# Designing a minibinder for ATPase subunit F

The target is subunit F of an archaeal/vacuolar-type H+-ATPase from Oscillospiraceae. Its binding site spans largely hydrophobic strands and the neighbouring helices and loops.

Target sequence: MRLYLICDNEDTALGMRLAGIEGAVTESKDEVRELFEKTAQDSDIGIILINQTLVSLCSDEISAFRKAHSLPLIIEIPDRHSDGTSNSIADYVSEAIGIKI

The starting minibinder has 94 residues: SNLTVEPEPGNRLLVRIPARKDGRPTEKPVIIEPKSKLKAERIYNRLKEIGKEIAKARSVAEAFEAGYQIIAKEEDEDIKAALGRILVQYVIRN

Predicted structure:
Amino acid sequence: MRLYLICDNEDTALGMRLAGIEGAVTESKDEVRELFEKTAQDSDIGIILINQTLVSLCSDEISAFRKAHSLPLIIEIPDRHSDGTSNSIADYVSEAIGIKI
Amino acid sequence: SNLTVEPEPGNRLLVRIPARKDGRPTEKPVIIEPKSKLKAERIYNRLKEIGKEIAKARSVAEAFEAGYQIIAKEEDEDIKAALGRILVQYVIRN
């Protein structure tokens, strides 16, 4: 069972790939929909990670996907602000998925 | 190295996720705040089940698969999202 990332930031995608998470970079609603359909056909992908900006852009596409498919899970992650540097990519992903107090 | 979940006031759940990589876990627990007591109780029970599967697993891949199957049986998207976030965090830390 694997994770798959859909995001709009190449540095995020590179960092996730180094952490063993494959994905795609896009800013297009149509590409996101196509990626949802492609990943749904791959039974080895259990979870799709998608960043906040794309979730906002693609809210209709996400809703439609969830109506048609109970799996894979779609999990929102925060956008990465990488003007400078951040801690390790593992730290970013760890914080991105957690729920703050 | 066990996943633990502790209830706290206000329907909050404090989740501690084991880390097996290099001995330097991120020590920050994950807080889940479901909107209802019913959702909090259901998430709590599922996390205990997932914790048992993680403890039995012989690899990260085995633990992930077992945890994913528990989550896949849920129909409520909020419950699935909360459980999924914990499982992804486990995979990343290990």

All structures and outcomes here come from computed models of the interface, and none has been measured experimentally. Each mutant carries a change in the binder and is compared with the parent sequence, meaning the best design up to that point.

## 1. E65M

What happens when Glu65, which grazes target Met1 from binder helix 2, becomes methionine?

The mutant ranks worse and is set aside. It cannot be placed reliably on the target, but a long hydrophobic side chain may be a poor match for this peripheral position.

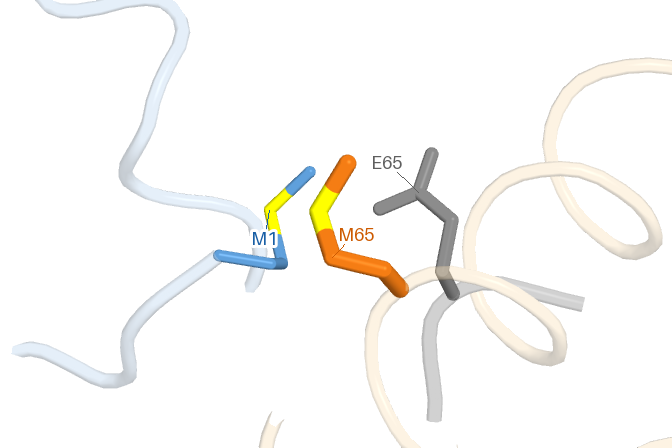
E65M beside target Met1, with the old side chain in gray, the new one in orange and target residues in blue. Here and below, any dashes link polar atoms that lie close in one sampled model; a bond that most other predictions lack is treated as absent in the text.

## 2. A81F

Ala81 in binder helix 3 only brushes target Ile75. How does phenylalanine fare there?

Computed binding goes down, so alanine stays. No dependable binding geometry emerges, perhaps because a rigid ring is hard to fit against the target strand.

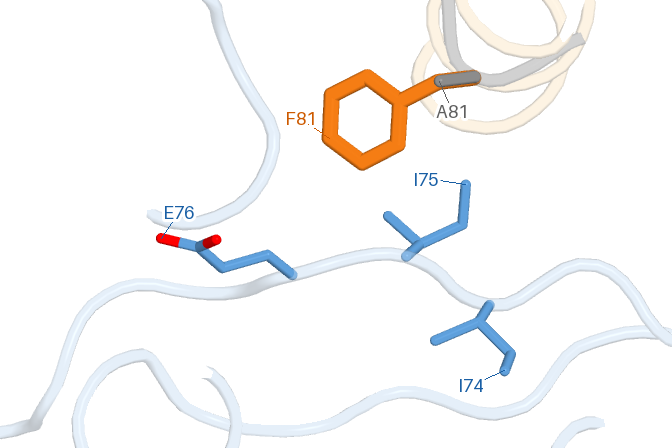
A81F laid onto the parent's pose, with target Ile74, Ile75 and Glu76.

## 3. A81W

What if the same alanine, next to target Ile75, becomes tryptophan?

This change is predicted to impair binding too, and is dropped. The binder's placement is again uncertain. Together, the two mutants suggest that position 81 does not suit broad aromatic side chains.

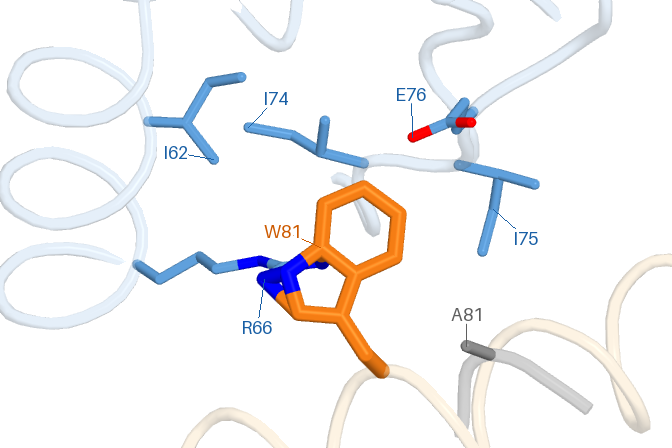
A81W with target Ile62, Arg66, Ile74, Ile75 and Glu76.

## 4. V88M

Val88 in binder helix 3 nestles among target Leu3, Ile47 and Ile97. What does methionine do in its place?

It is predicted to destabilize the complex, and valine is retained. The model gives no trustworthy contacts. Both residues are hydrophobic, so shape is the likelier issue: compact valine may fill this patch better than a longer, flexible chain.

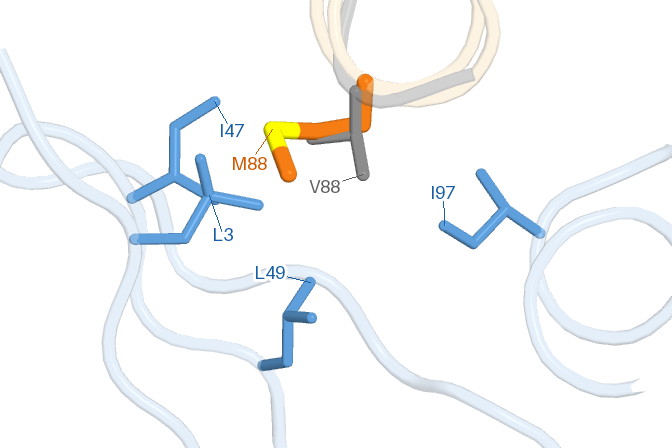
V88M laid onto the parent's pose, among target Leu3, Ile47, Leu49 and Ile97.

## 5. A61D

Ala61 in binder helix 2 has no lasting contact with the target. What follows when it becomes aspartate?

The mutant ranks far better and becomes the parent sequence. Asp61 makes no lasting contact either, so the contacts do not explain the gain. An indirect effect on the helix or on the binder's charge is possible.

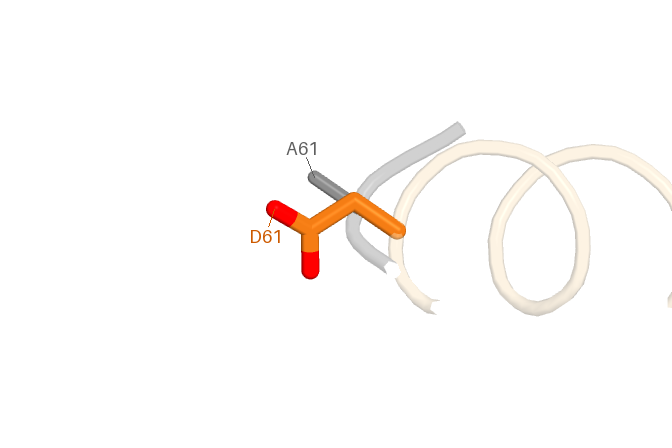
A61D, with no target residue near enough to be drawn.

## 6. E65F

With Asp61 in place, binder Glu65 rests against target Met1. How does phenylalanine compare?

It is predicted to bind far more weakly, so Glu65 remains. The complex has no well-defined arrangement. As with methionine, a bulky hydrophobic group seems unsuited to this edge of the interface.

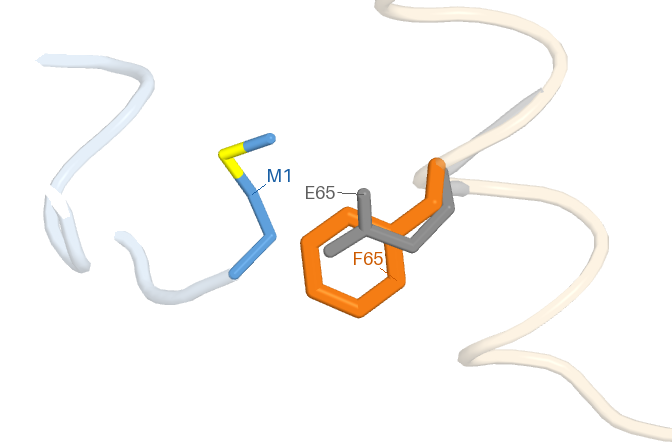
E65F laid onto the parent's pose, beside target Met1.

## 7. Q89H

What comes of putting histidine in place of Gln89, which lies in binder helix 3 against target Ile97 and Ile99?

The mutant ranks worse and is not kept. His89 touches only Ile99, and the binder shifts. Its Leu87 and Val91 reach target Ile47 and Leu3 respectively, but its Phe64 loses both of those residues and its Tyr68 loses Ile47. The new packing probably fails to make up for the loosening of helix 2.

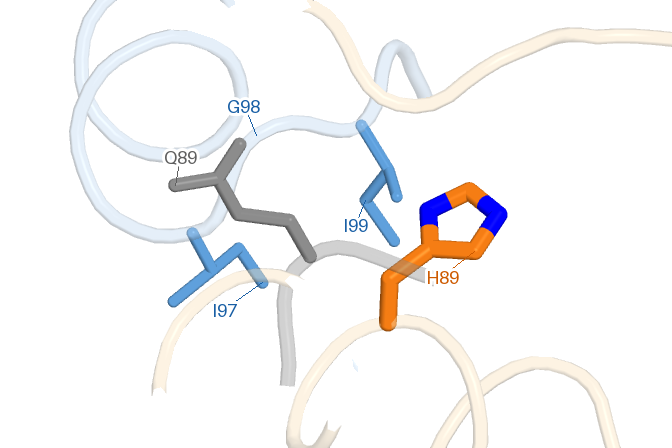
Q89H with target Ile97, Gly98 and Ile99.

## 8. G84F

Gly84 in binder helix 3 lies just within reach of target Leu73 and Ile75. What is the effect of phenylalanine here?

Computed binding goes down sharply, and glycine stays. The model finds no reliable way to dock the mutant. Having no side chain, glycine may let the helix approach the target more closely than a ring allows.

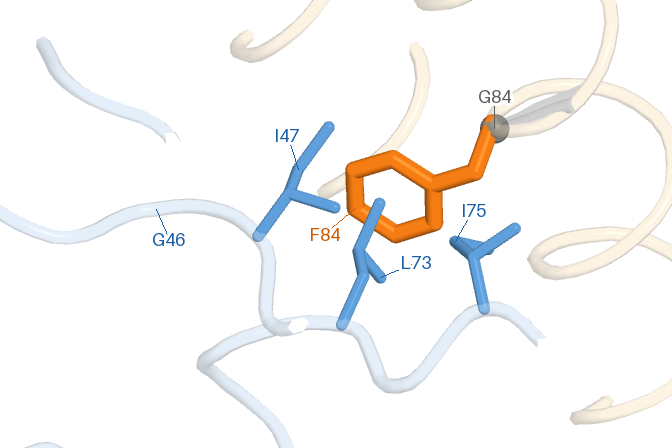
G84F laid onto the parent's pose, with target Gly46, Ile47, Leu73 and Ile75.

## 9. A81Q

Binder Ala81 still makes only glancing contact with target Ile75. How does the complex respond to glutamine?

The change is predicted to stabilize the complex, and joins A61D in the parent sequence. The binder shifts, with Gln81 lying against target Ile75 and hydrogen bonding to the backbone of Ile74 and Glu76. Its flexible stem and amide tip probably satisfy the strand's polar backbone in a way that neither alanine nor the aromatic rings can.

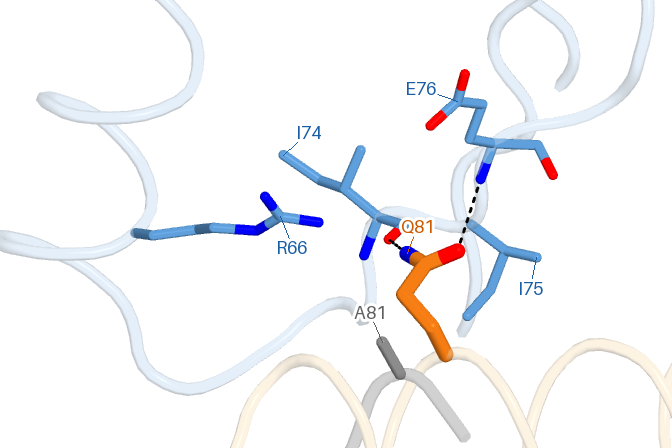
A81Q with target Arg66, Ile74, Ile75 and Glu76.

## 10. Y68V

Tyr68 in binder helix 2 contacts target Met1, Gly46, Ile47, Leu71 and Leu73, and hydrogen bonds to the Gly46 backbone. What happens with valine instead?

The mutant is predicted to bind more tightly, so Y68V is carried forward. Val68 gives up Gly46 but keeps the hydrophobic partners. Binder Phe64, Glu65 and Gln81 gain packing against target Arg2, Met1 and Glu76 respectively. The smaller side chain may let its neighbours settle closer, outweighing the lost hydrogen bond.

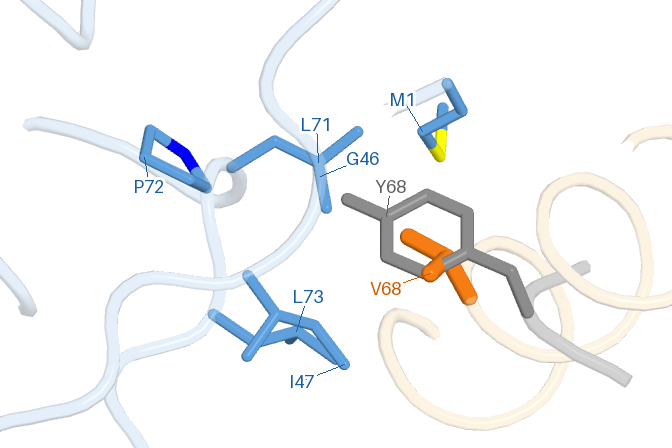
Y68V with target Met1, Gly46, Ile47, Leu71 and Leu73.

## 11. R85K

Arg85 in binder helix 3 hydrogen bonds to the backbone of target Glu76 and leans on Ile97 and Ile101. How does lysine fare?

Computed binding is about the same, and arginine is kept. Lys85 touches target Ile75, Ile97 and Ile99 and bonds to the Ile97 backbone. Binder Lys28 reaches target Ile101 and Gln89 bonds to target Ser94, while Val88 loses target Leu49. These gains and losses appear to balance.

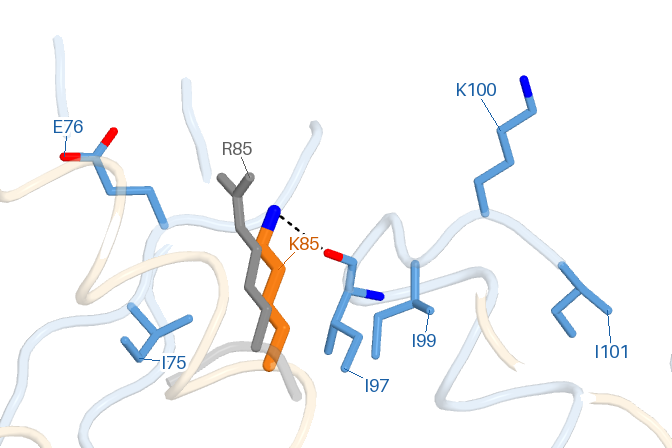
R85K with target Ile75, Glu76, Ile97, Ile99 and Ile101.

## 12. R93N

What does asparagine do in place of Arg93, which skims target Ala90, Asp91 and Ser94 from the end of binder helix 3?

The ranking hardly moves, leaving the parent sequence as it is. Asn93 brushes only Ala90, while binder Gln89 gains packing and a hydrogen bond with target Ser94. Position 93 probably contributes little.

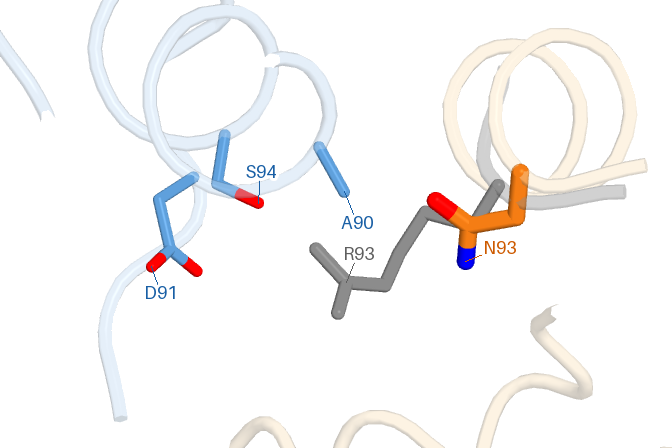
R93N with target Ala90, Asp91 and Ser94.

## 13. E77Y

Glu77 in binder helix 3 lies against target Arg66 and forms a salt bridge with it. What if it becomes tyrosine?

Predicted binding holds level, and the change is not adopted. Tyr77 stays against Arg66 and hydrogen bonds to target Glu76. Either these contacts replace the salt bridge, or the bridge is worth little.

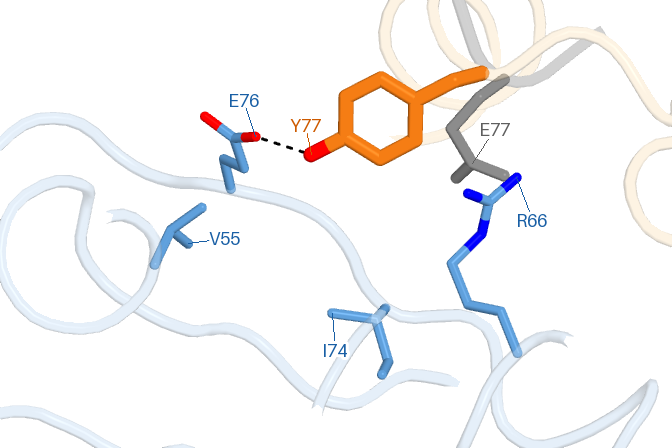
E77Y with target Val55, Arg66, Ile74 and Glu76.

## 14. E65A

How does alanine compare with binder Glu65, which sits against target Met1?

The two rank about equally, so glutamate stays. Ala65 still touches Met1, and binder Gln89 gains a hydrogen bond to target Ser94 and contact with Ile99. The negative charge seems dispensable, which points to hydrophobic bulk as the trouble with methionine and phenylalanine.

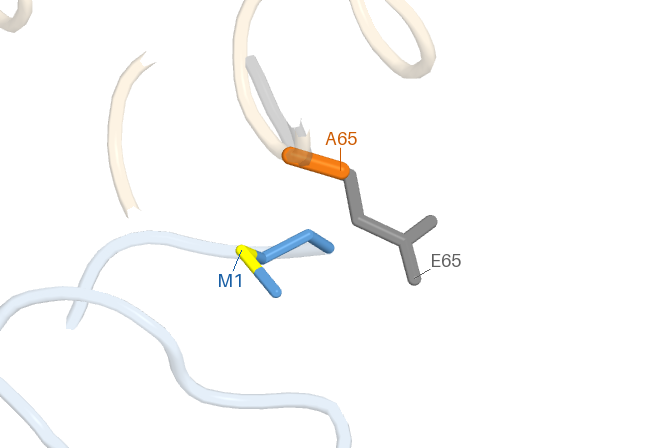
E65A beside target Met1.

## 15. K28H

Lys28 in binder strand 3 has only a faint contact with target Ser94. What follows from a change to histidine?

Computed binding is essentially unchanged, and Lys28 is retained. His28 has no consistent partner, although binder Gln89 now touches and hydrogen bonds to Ser94. That bond recurs in mutants that rank level, so it probably adds little alone.

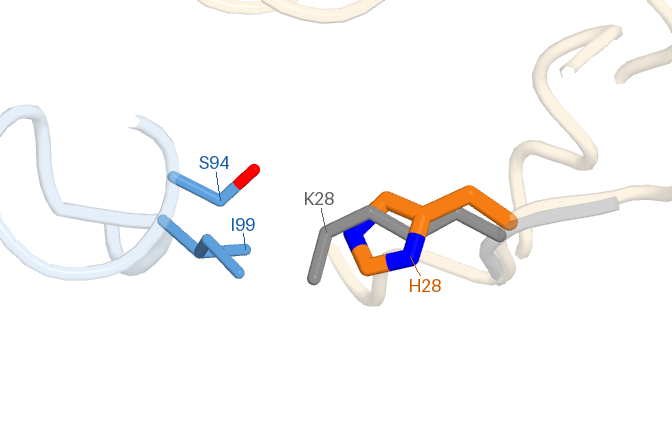
K28H with target Ser94 and Ile99.

## 16. A72V

What happens when Ala72, lightly touching target Leu71 and Leu73 from binder helix 2, becomes valine?

The change is predicted to impair binding severely and is discarded. Val72 meets target Ser70 instead, and the binder moves. Its Gln89 bonds to the backbone of target Ile97 and its Val91 reaches target Met1 and Leu3, but Phe64 loses target Arg2 and Leu3, and Glu65 loses Met1. Even a small branched side chain may be enough to lever helix 2 out of place.

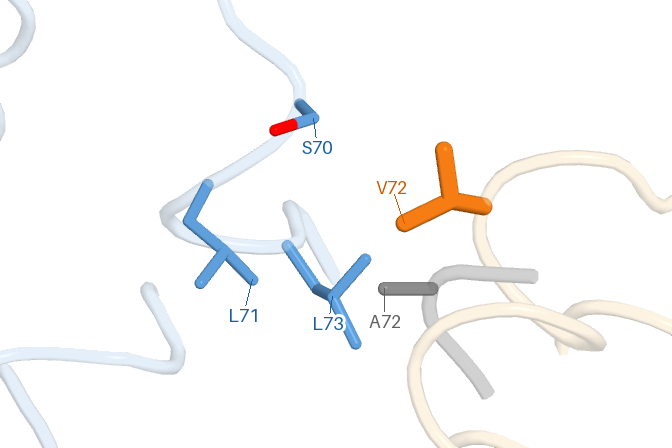
A72V with target Ser70, Leu71 and Leu73.

## 17. E77R

Binder Glu77 pairs with the positive charge of target Arg66. What is the effect of arginine at position 77?

The mutant ranks level with the parent sequence, which is kept. Arg77 still lies against Arg66, without the salt bridge. Binder Gln81 and Arg85 lose their bonds to the backbone of target Ile74 and Glu76 respectively. Taken with tyrosine, this suggests that the charge pair is not essential.

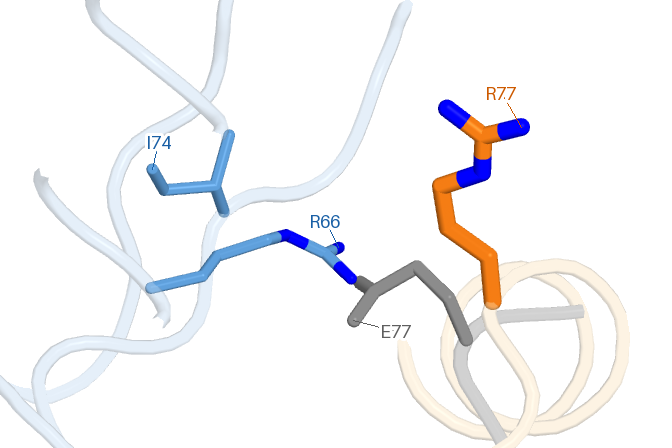
E77R with target Arg66 and Ile74.

## 18. I71Y

Ile71 in binder helix 2 presses against target Leu73. How does tyrosine do there?

It ranks far worse, and isoleucine remains. The bound arrangement is too uncertain to read, but a long ring with a polar tip plausibly cannot fit where the aliphatic side chain sits.

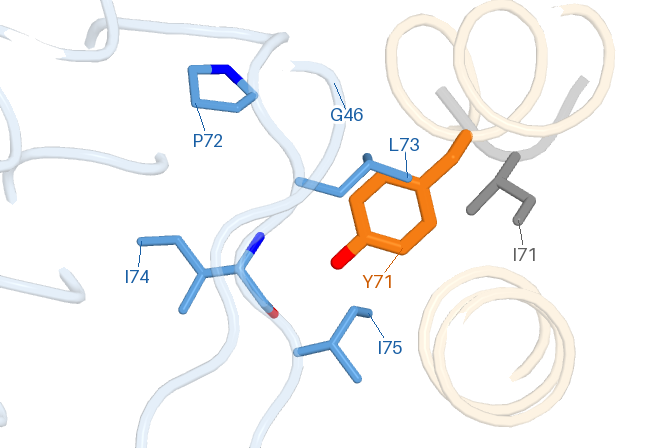
I71Y laid onto the parent's pose, with target Gly46, Pro72, Leu73, Ile74 and Ile75.

## 19. K80W

What does tryptophan do in place of Lys80, which grazes target Leu73 and Ile75 from binder helix 3?

This mutant is predicted to bind more weakly and is not kept. Trp80 spreads over target Arg66, Leu73 and Ile74, while binder Glu77 loses its packing against Arg66. The ring may disturb its surroundings more than its own contacts repay.

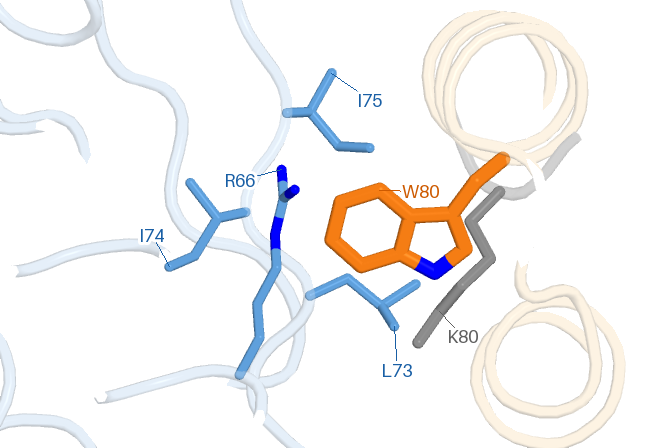
K80W with target Arg66, Leu73, Ile74 and Ile75.

## The resulting design

The best design of the series is A61D/Y68V/A81Q, which ranks far better than the start and has a confidently predicted interface.

Its sequence is: SNLTVEPEPGNRLLVRIPARKDGRPTEKPVIIEPKSKLKAERIYNRLKEIGKEIAKARSVDEAFEAGVQIIAKEEDEDIKQALGRILVQYVIRN

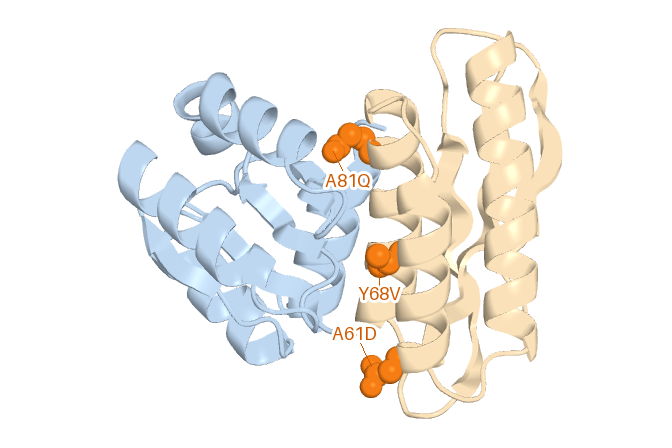
The whole final complex, with the target in pale blue, the binder in pale orange and the side chains of A61D/Y68V/A81Q as orange spheres.

## What does this target want from a binder?

The predictions favor two helices laying closely fitted hydrophobic side chains on the target. From binder helix 2, Phe64 covers target Met1, Arg2, Leu3 and Ile47, while Val68 and Ile71 share target Leu73. From helix 3, Val88 meets target Leu3, Ile47, Leu49 and Ile97, and Ile92 meets Ile21 and Val93. Compact aliphatic residues are preferred at 68, 71 and 88, whereas the roles of Phe64 and Ile92 rest on modelled contacts alone.

Around this core, the predictions favor glutamine at binder position 81 to hydrogen bond with the target strand's backbone, glutamine over histidine at 89, and aspartate at 61, whose large benefit is unexplained. Arginine and lysine serve about equally at 85, and positions 28, 77 and 93 tolerate the changes tried.

What the predictions mostly disfavor is added bulk. Binder positions 72 and 84 are best left small, and the changes to avoid are aromatic rings at 65, 71, 80, 81 and 84, and methionine at 65 or 88.